The target is the exodeoxyribonuclease 7 small subunit from Thermodesulfobacteriota.

Target sequence: MKSKMKFEDALVELKEIIKKLESGNLPLEDSIKLFQEGTELISFSHKKLSEIRKKVEILVEKNGETAFEDFEPES

Starting nanobody, numbered sequentially along the chain: QVQLQESGGGLVQAGGSLRLTCALSERIASFPYLGWFRQPPGKEREFVASLRPLIDIPHYTDSVKGRFTISRDNAENTLYLQMNSLKTEDTAVYYCAANRNVLYVDEEYYAYWGQGTQVTVSS

All structures and binding outcomes here are computed predictions, with no experiment behind them.

## Design 1: R27D+Y104E+V105H

The binder's R27, in CDR1, forms salt bridges with target E29 and D30. In CDR3, Y104 lies against target K2 and K4, while V105 grazes S3 and M5. R27D+Y104E+V105H seems to diminish predicted affinity, so the starting design remains the parent.

D27 pairs with target K33, E104 with K4, and H105 reaches M1. But D27 also puts a negative charge beside target D30, and binder L103 loses its backbone hydrogen bond to M5. These costs may outweigh the new pairings.

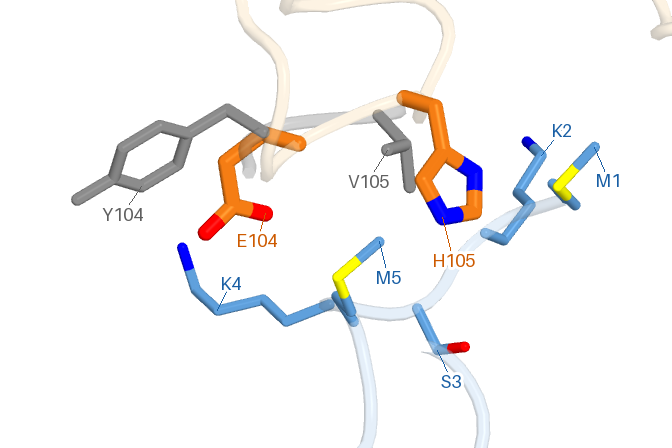
Y104E and V105H beside target M1 to M5, with old side chains gray, new ones orange and target residues blue. Dashes in these pictures mark polar contacts in a single prediction; a bond that most other predictions lack is treated as absent in the text.

## Design 2: R52G

R52, in the binder's CDR2, rests on target E13 and makes salt bridges to both E13 and E37. With R52G, predicted binding suffers badly, and the mutation is dropped.

The model cannot place this variant on the target with any confidence. Glycine has neither the charge nor the reach to link two glutamates, so the arginine probably acts as an anchor.

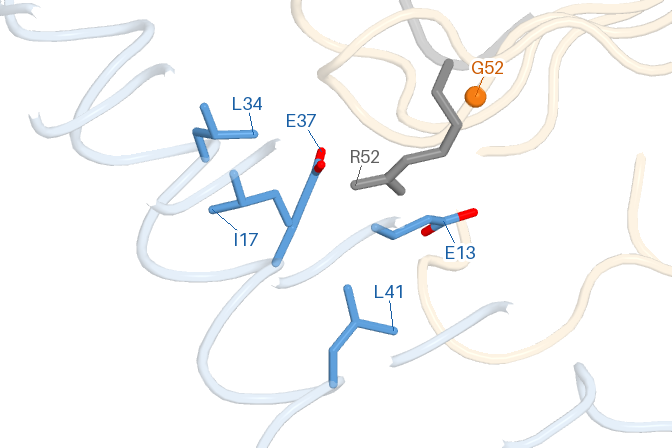
R52G, laid onto the parent's pose, with target E13, I17, L34, E37 and L41.

## Design 3: A29S+I55L+V105P

Binder A29 skims target D30 and K33, and V105 skims S3 and M5. I55, in CDR2, sits against target E13, E16, I17, K20 and L34. Seemingly, this variant's predicted affinity is higher than the parent's, and it becomes the new parent.

S29 hydrogen bonds to target D30, P105 settles on M5, and L55 keeps the isoleucine's partners except E13. Binder L103 also reaches target L41, though Y33 loses a hydrogen bond to E13. Proline may stiffen CDR3 and leucine may fit its patch better, but the contributions cannot be separated.

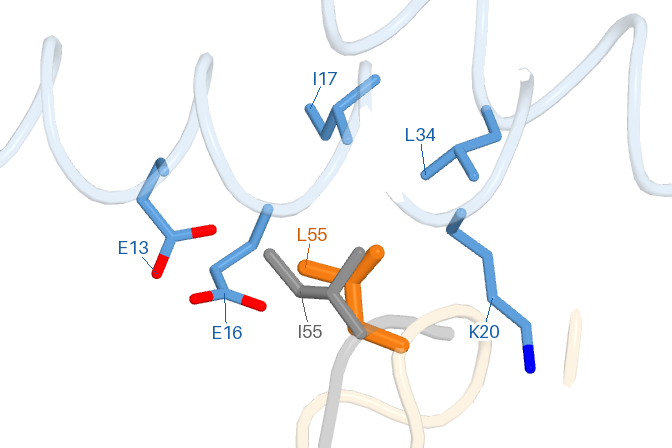
I55L among target E13, E16, I17, K20 and L34.

## Design 4: I57R

In the parent, CDR2 residue I57 leans on target E16, a hydrocarbon against an acid. I57R seems to enhance predicted affinity and is carried forward.

R57 keeps that packing and adds salt bridges to target E13 and E16. These glutamates lie about one helical turn apart, and the gain most likely comes from a long, positive side chain that can serve both.

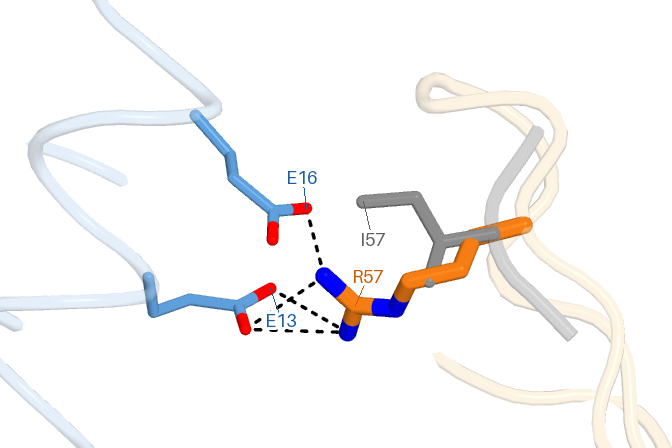
I57R beside target E13 and E16.

## Design 5: P32R+L54I+Y109S

The binder's P32 touches target E37, L54 nestles against D30, K33 and L34, and Y109 just brushes K4. As for P32R+L54I+Y109S, predicted binding suffers, and the parent stands.

R32 makes salt bridges to target E37 and E40, I54 adds L26 to the leucine's partners, and S109 has no stable contact. Meanwhile CDR3 loses packing on target E40, K4 and M5 through V102, Y104 and P105, although Y104 picks up M5. The new salt bridges may not make up for that rearrangement.

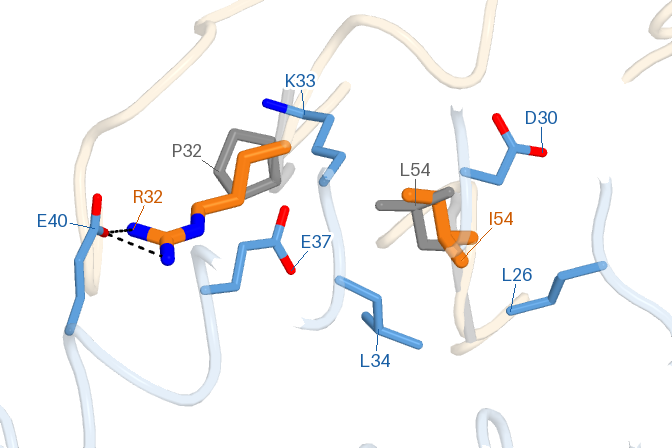
L54I and P32R with target L26, D30, K33, L34, E37 and E40.

## Design 6: Y104N

Binder Y104 now lies on S3 and K4, in the target's N-terminal segment. The Y104N variant's predicted affinity appears about the same as the parent's, and the tyrosine stays for now.

N104 hardly reaches either residue, and binder P105 comes off target M5. Since this costs little, the aromatic ring probably contributes little.

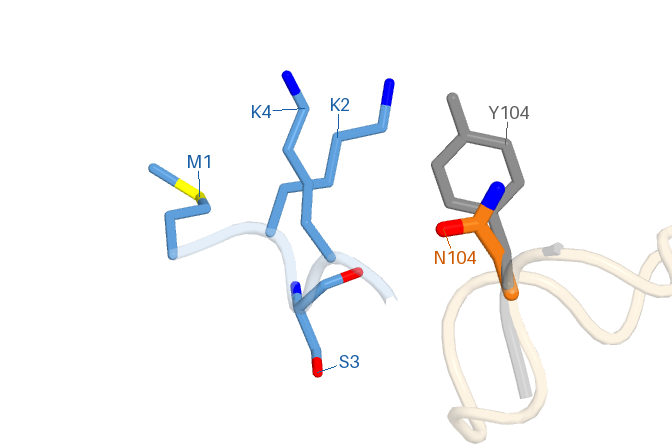
Y104N beside target M1, K2, S3 and K4.

## Design 7: P32L+D106Y+E108K

Binder P32 contacts target E37. In CDR3, D106 grazes target K4 and E108 has no stable partner. P32L+D106Y+E108K seems to diminish predicted affinity and is set aside.

L32 touches target M1 as well as E37, while Y106 and K108 find nothing to hold. CDR3 gains backbone hydrogen bonds to target K2, but V102 leaves E40, L103 leaves F44 and P105 leaves M5. Losing that packing is a plausible cause.

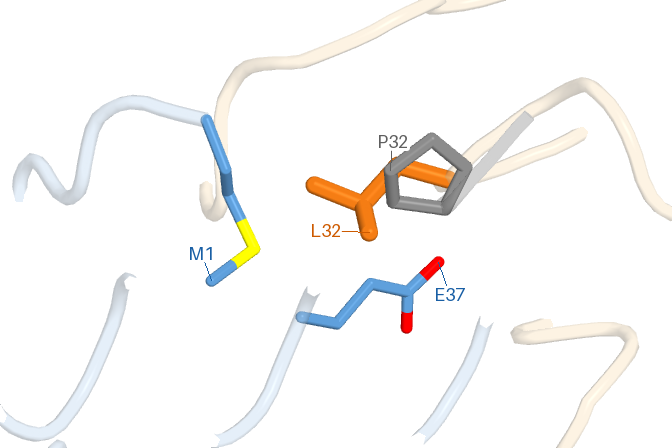
P32L with target M1 and E37.

## Design 8: S29L+L55I+R57L

Binder S29 hydrogen bonds to target D30, L55 covers E16, I17, K20 and L34, and R57 bridges E13 and E16. With these three mutations, predicted binding suffers, so the parent is kept.

I55 retains the same neighbors, but L29 and L57 make only glancing contact. The hydrogen bond and both salt bridges are gone, consistent with these acidic sites having little use for leucine, though no single mutation is isolated.

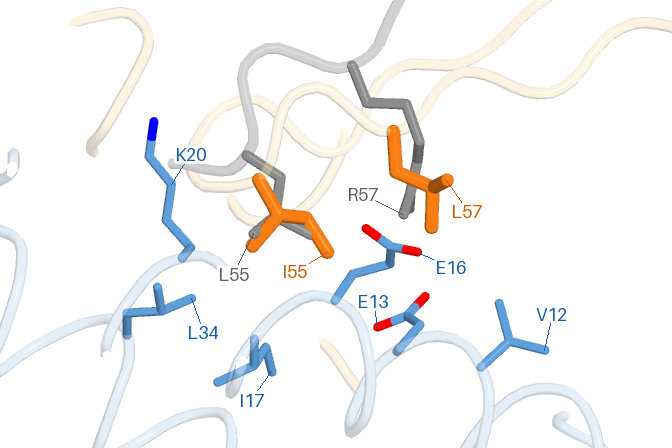
L55I and R57L with target V12, E13, E16, I17, K20 and L34.

## Design 9: R27H+R52K+L103K

Binder R27 pairs with target E29 and D30, and R52 with E13 and E37. L103 lies on target L41 and F44, with its backbone hydrogen bonded to that of M5. Seemingly, this variant's predicted affinity is far lower than the parent's, and it is discarded.

K52 preserves both salt bridges, whereas H27 loses its pair. K103 still touches target F44 but gives up L41 and the backbone bond. A charge on that hydrophobic patch is a likely liability, although the other mutations may share the blame.

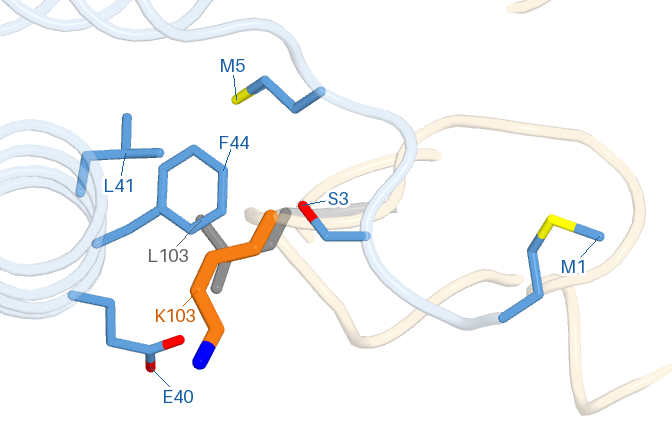
L103K with target M1, S3, M5, E40, L41 and F44.

## Design 10: L55I+L103F+Y104F

Binder L55 sits against target E16, I17, K20 and L34. L103 holds L41, F44 and the M5 backbone, and Y104 rests on S3 and K4. L55I+L103F+Y104F seems to diminish predicted affinity sharply, leaving the parent in place.

F104 keeps the tyrosine's contacts. F103 spreads over target E40, L41 and F44 but loses the backbone bond, and I55 retains only E16. Isoleucine keeps its full set of neighbors in design 8, so the bulkier F103 may be shifting the whole binder.

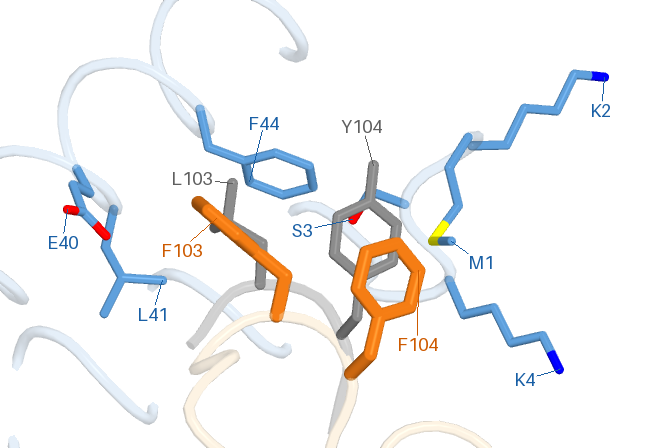
L103F and Y104F with target M1 to K4, E40, L41 and F44.

## Design 11: D106G

The binder's D106 makes only a passing contact with target K4. On the matter of D106G, predicted binding is essentially unaffected, and the parent is unchanged.

G106 forms a backbone-to-backbone hydrogen bond with target K2, binder P105 reaches K4, and binder D56 pairs with K20. These additions bring no clear gain, but the aspartate looks dispensable.

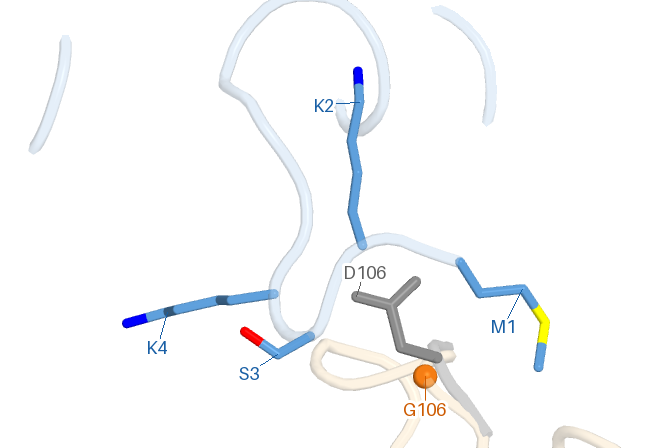
D106G beside target M1, K2, S3 and K4.

## Design 12: P32T+Y33D+D106E

Binder P32 rests on target E37, while Y33 and D106 lightly touch M5 and K4, respectively. This variant's predicted affinity appears lower than the parent's, and it goes no further.

T32 hydrogen bonds to target K33 and E37, and E106 to S3, but D33 has no lasting partner. Binder L55 loses target I17 and P105 loses M5. The lost hydrophobic packing, or an extra acid facing an acidic surface, could explain the decline.

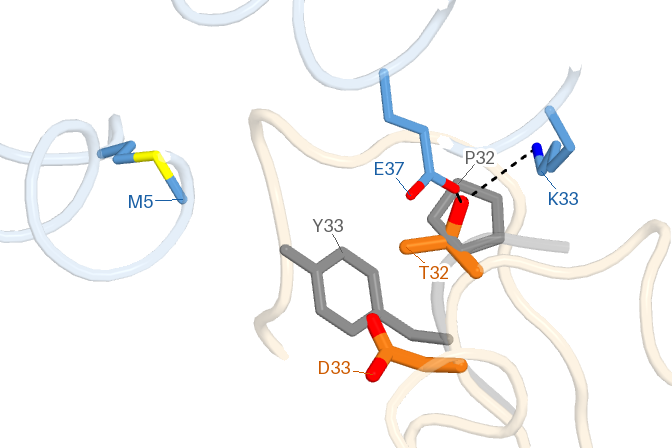
P32T and Y33D with target M5, K33 and E37.

## Design 13: R52G

Binder R52 still bridges target E13 and E37, now with R57 also engaging E13. In this setting, R52G seems to diminish predicted affinity severely, and the arginine stays.

G52 makes no stable contact, and CDR2 shifts: L54 leaves target D30 and K33 for I17 and K20, while L55 loses I17. R57 apparently cannot stand in for R52, which may set the position of the whole loop.

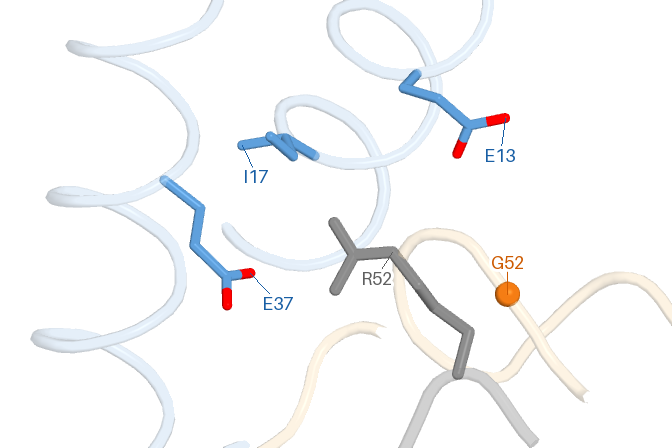
R52G with target E13, I17 and E37.

## Design 14: L54T

Binder L54 lies across target D30, K33 and L34. With L54T, predicted binding suffers, so the leucine is retained.

T54 reaches only target L34, and nearby binder residues loosen, L55 losing I17 and R57 its packing on E16. Threonine is probably too short and polar to cover this stretch of helix.

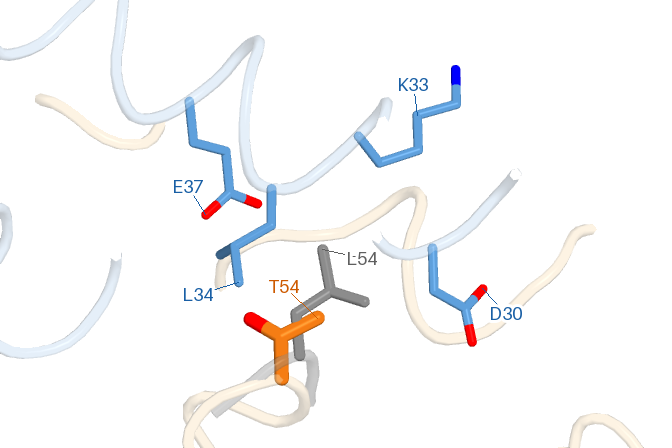
L54T with target D30, K33, L34 and E37.

## Design 15: S29L+L55I+P105V

Binder S29 bonds to target D30, L55 contacts E16, I17, K20 and L34, and P105 sits on M5. Seemingly, this variant's predicted affinity is lower than the parent's, and it is not kept.

L29 and V105 scarcely touch the target. I55 has the same partners as leucine, but binder R57 loses its hold on target E16. The result supports the combination from design 3 without showing which member matters most.

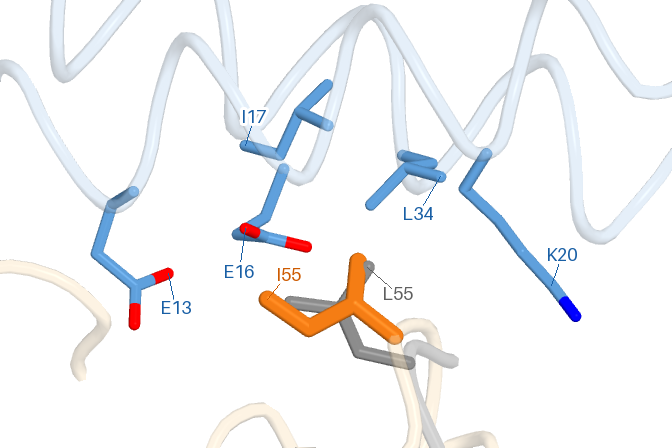
L55I among target E13, E16, I17, K20 and L34.

## Design 16: V102L+Y104N+D106G

In CDR3, V102 lies on target E37 and E40, Y104 on S3 and K4, and D106 grazes K4. V102L+Y104N+D106G seems to enhance predicted affinity, and this design becomes the parent.

L102 extends to target L41, which binder L103 relinquishes. N104 is barely in contact, G106 hydrogen bonds to the backbone of target K2 and S3, and framework residue F47 meets target M1. Y104N and D106G are each neutral alone, which points toward the longer leucine, but the three may also cooperate.

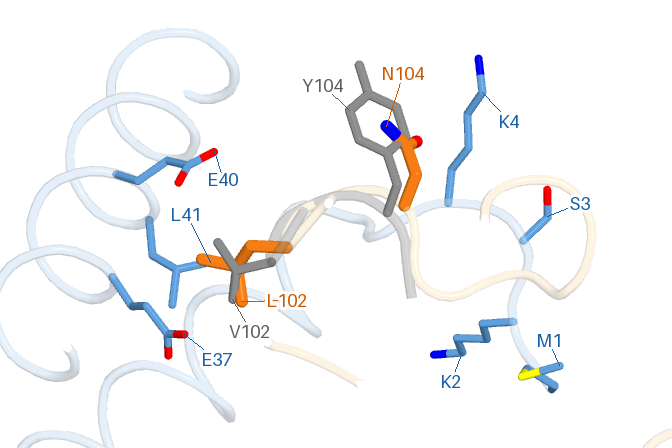
V102L and Y104N with target M1 to K4, E37, E40 and L41.

## Design 17: R27K

In this parent, binder R27 lies against target E29 and forms a salt bridge with it. As for R27K, predicted binding is largely unaffected, and the arginine remains.

K27 keeps the salt bridge, and binder S29 and S30 gain hydrogen bonds to target K33. Positive charge seems to matter more here than which residue supplies it.

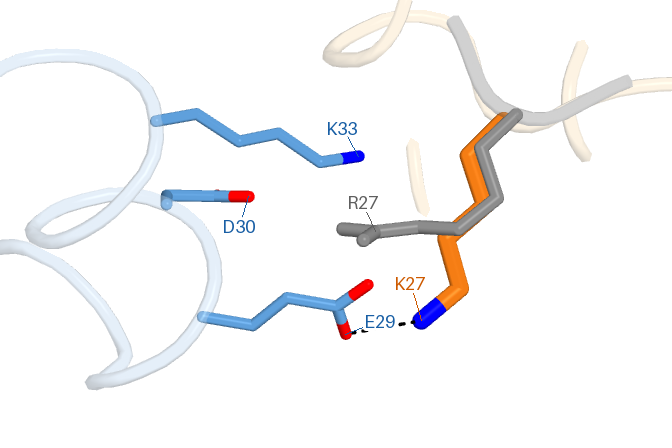
R27K with target E29, D30 and K33.

## Design 18: P32T+L54P+G106A

Binder P32 now only skims target E37. L54 covers target D30, K33 and L34, and G106 bonds to the K2 and S3 backbone. This variant's predicted affinity appears far lower than the parent's, and it is set aside.

T32 makes little contact and P54 keeps the leucine's neighbors. A106 touches target S3 without the backbone bonds, and binder E108 loses its hydrogen bond to S3. Proline may strain CDR2 and alanine may disturb the CDR3 turn, but the contacts alone do not explain so large a drop.

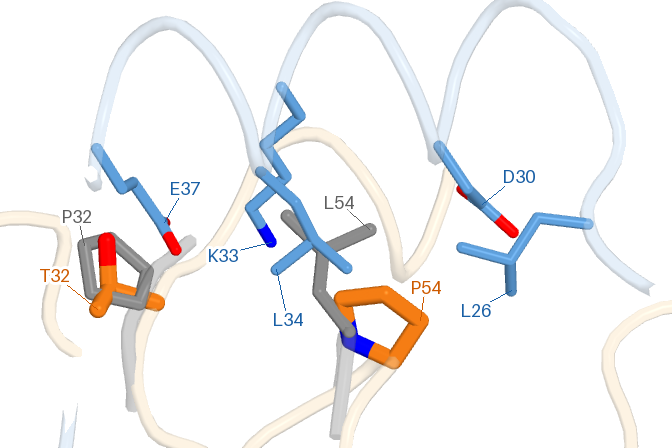
L54P and P32T with target L26, D30, K33, L34 and E37.

## Design 19: S29E+P32A+N104T

All three binder residues make only light contact here: S29 with target D30 and K33, P32 with E37, and N104 with S3 and K4. S29E+P32A+N104T seems to leave predicted affinity about intact, and the parent stands.

A32 and T104 stay peripheral. E29 on the binder presses against target D30 despite their like charges, and binder L102 loses target E40. The tolerance suggests that these three positions bear little load in this parent.

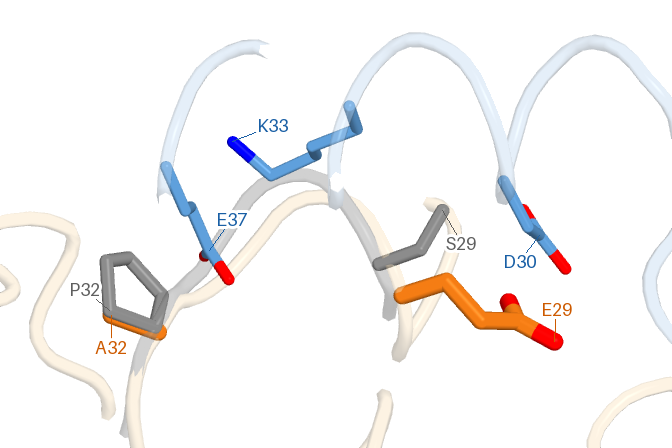
S29E and P32A with target D30, K33 and E37.

## What the target wants

The best design overall is design 16, which carries A29S+I55L+I57R+V102L+Y104N+V105P+D106G. Its interface is confidently modelled, and its predicted binding is far better than that of the starting nanobody.

Final sequence: QVQLQESGGGLVQAGGSLRLTCALSERISSFPYLGWFRQPPGKEREFVASLRPLLDRPHYTDSVKGRFTISRDNAENTLYLQMNSLKTEDTAVYYCAANRNLLNPGEEYYAYWGQGTQVTVSS

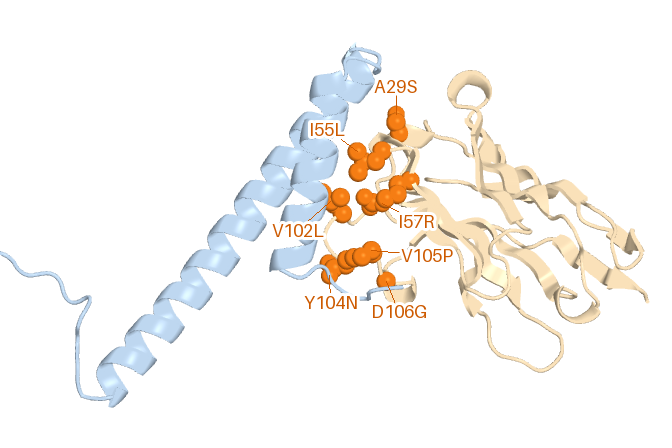
The final complex, with the target pale blue, the binder pale orange and side chains that differ from the start as orange spheres.

The predictions favor long, positive side chains facing the target's glutamates. Binder R52 bridges E13 and E37, R57 bridges E13 and E16, and either arginine or lysine at 27 pairs with E29. Lysine at 52 can form the same bridges, but appears only in a much poorer combination.

They also favor leucines on the helical surface: binder L54 on target D30, K33 and L34, L55 on E16, I17, K20 and L34, L102 on E37, E40 and L41, and L103 on F44. The target's N-terminal segment is held largely through its backbone, by binder L103 at M5 and G106 at K2 and S3, with P105 packed on K4. Binder position 104 tolerates smaller polar residues, and 29 and 32 allow some variation in the final design.

The clearest things to avoid, by these predictions, are removing the R52 side chain and shortening L54 to threonine. Proline at 54 and lysine or phenylalanine at 103 also look risky, though they occur only alongside other mutations. New polar contacts tend not to pay when existing packing is lost along with them.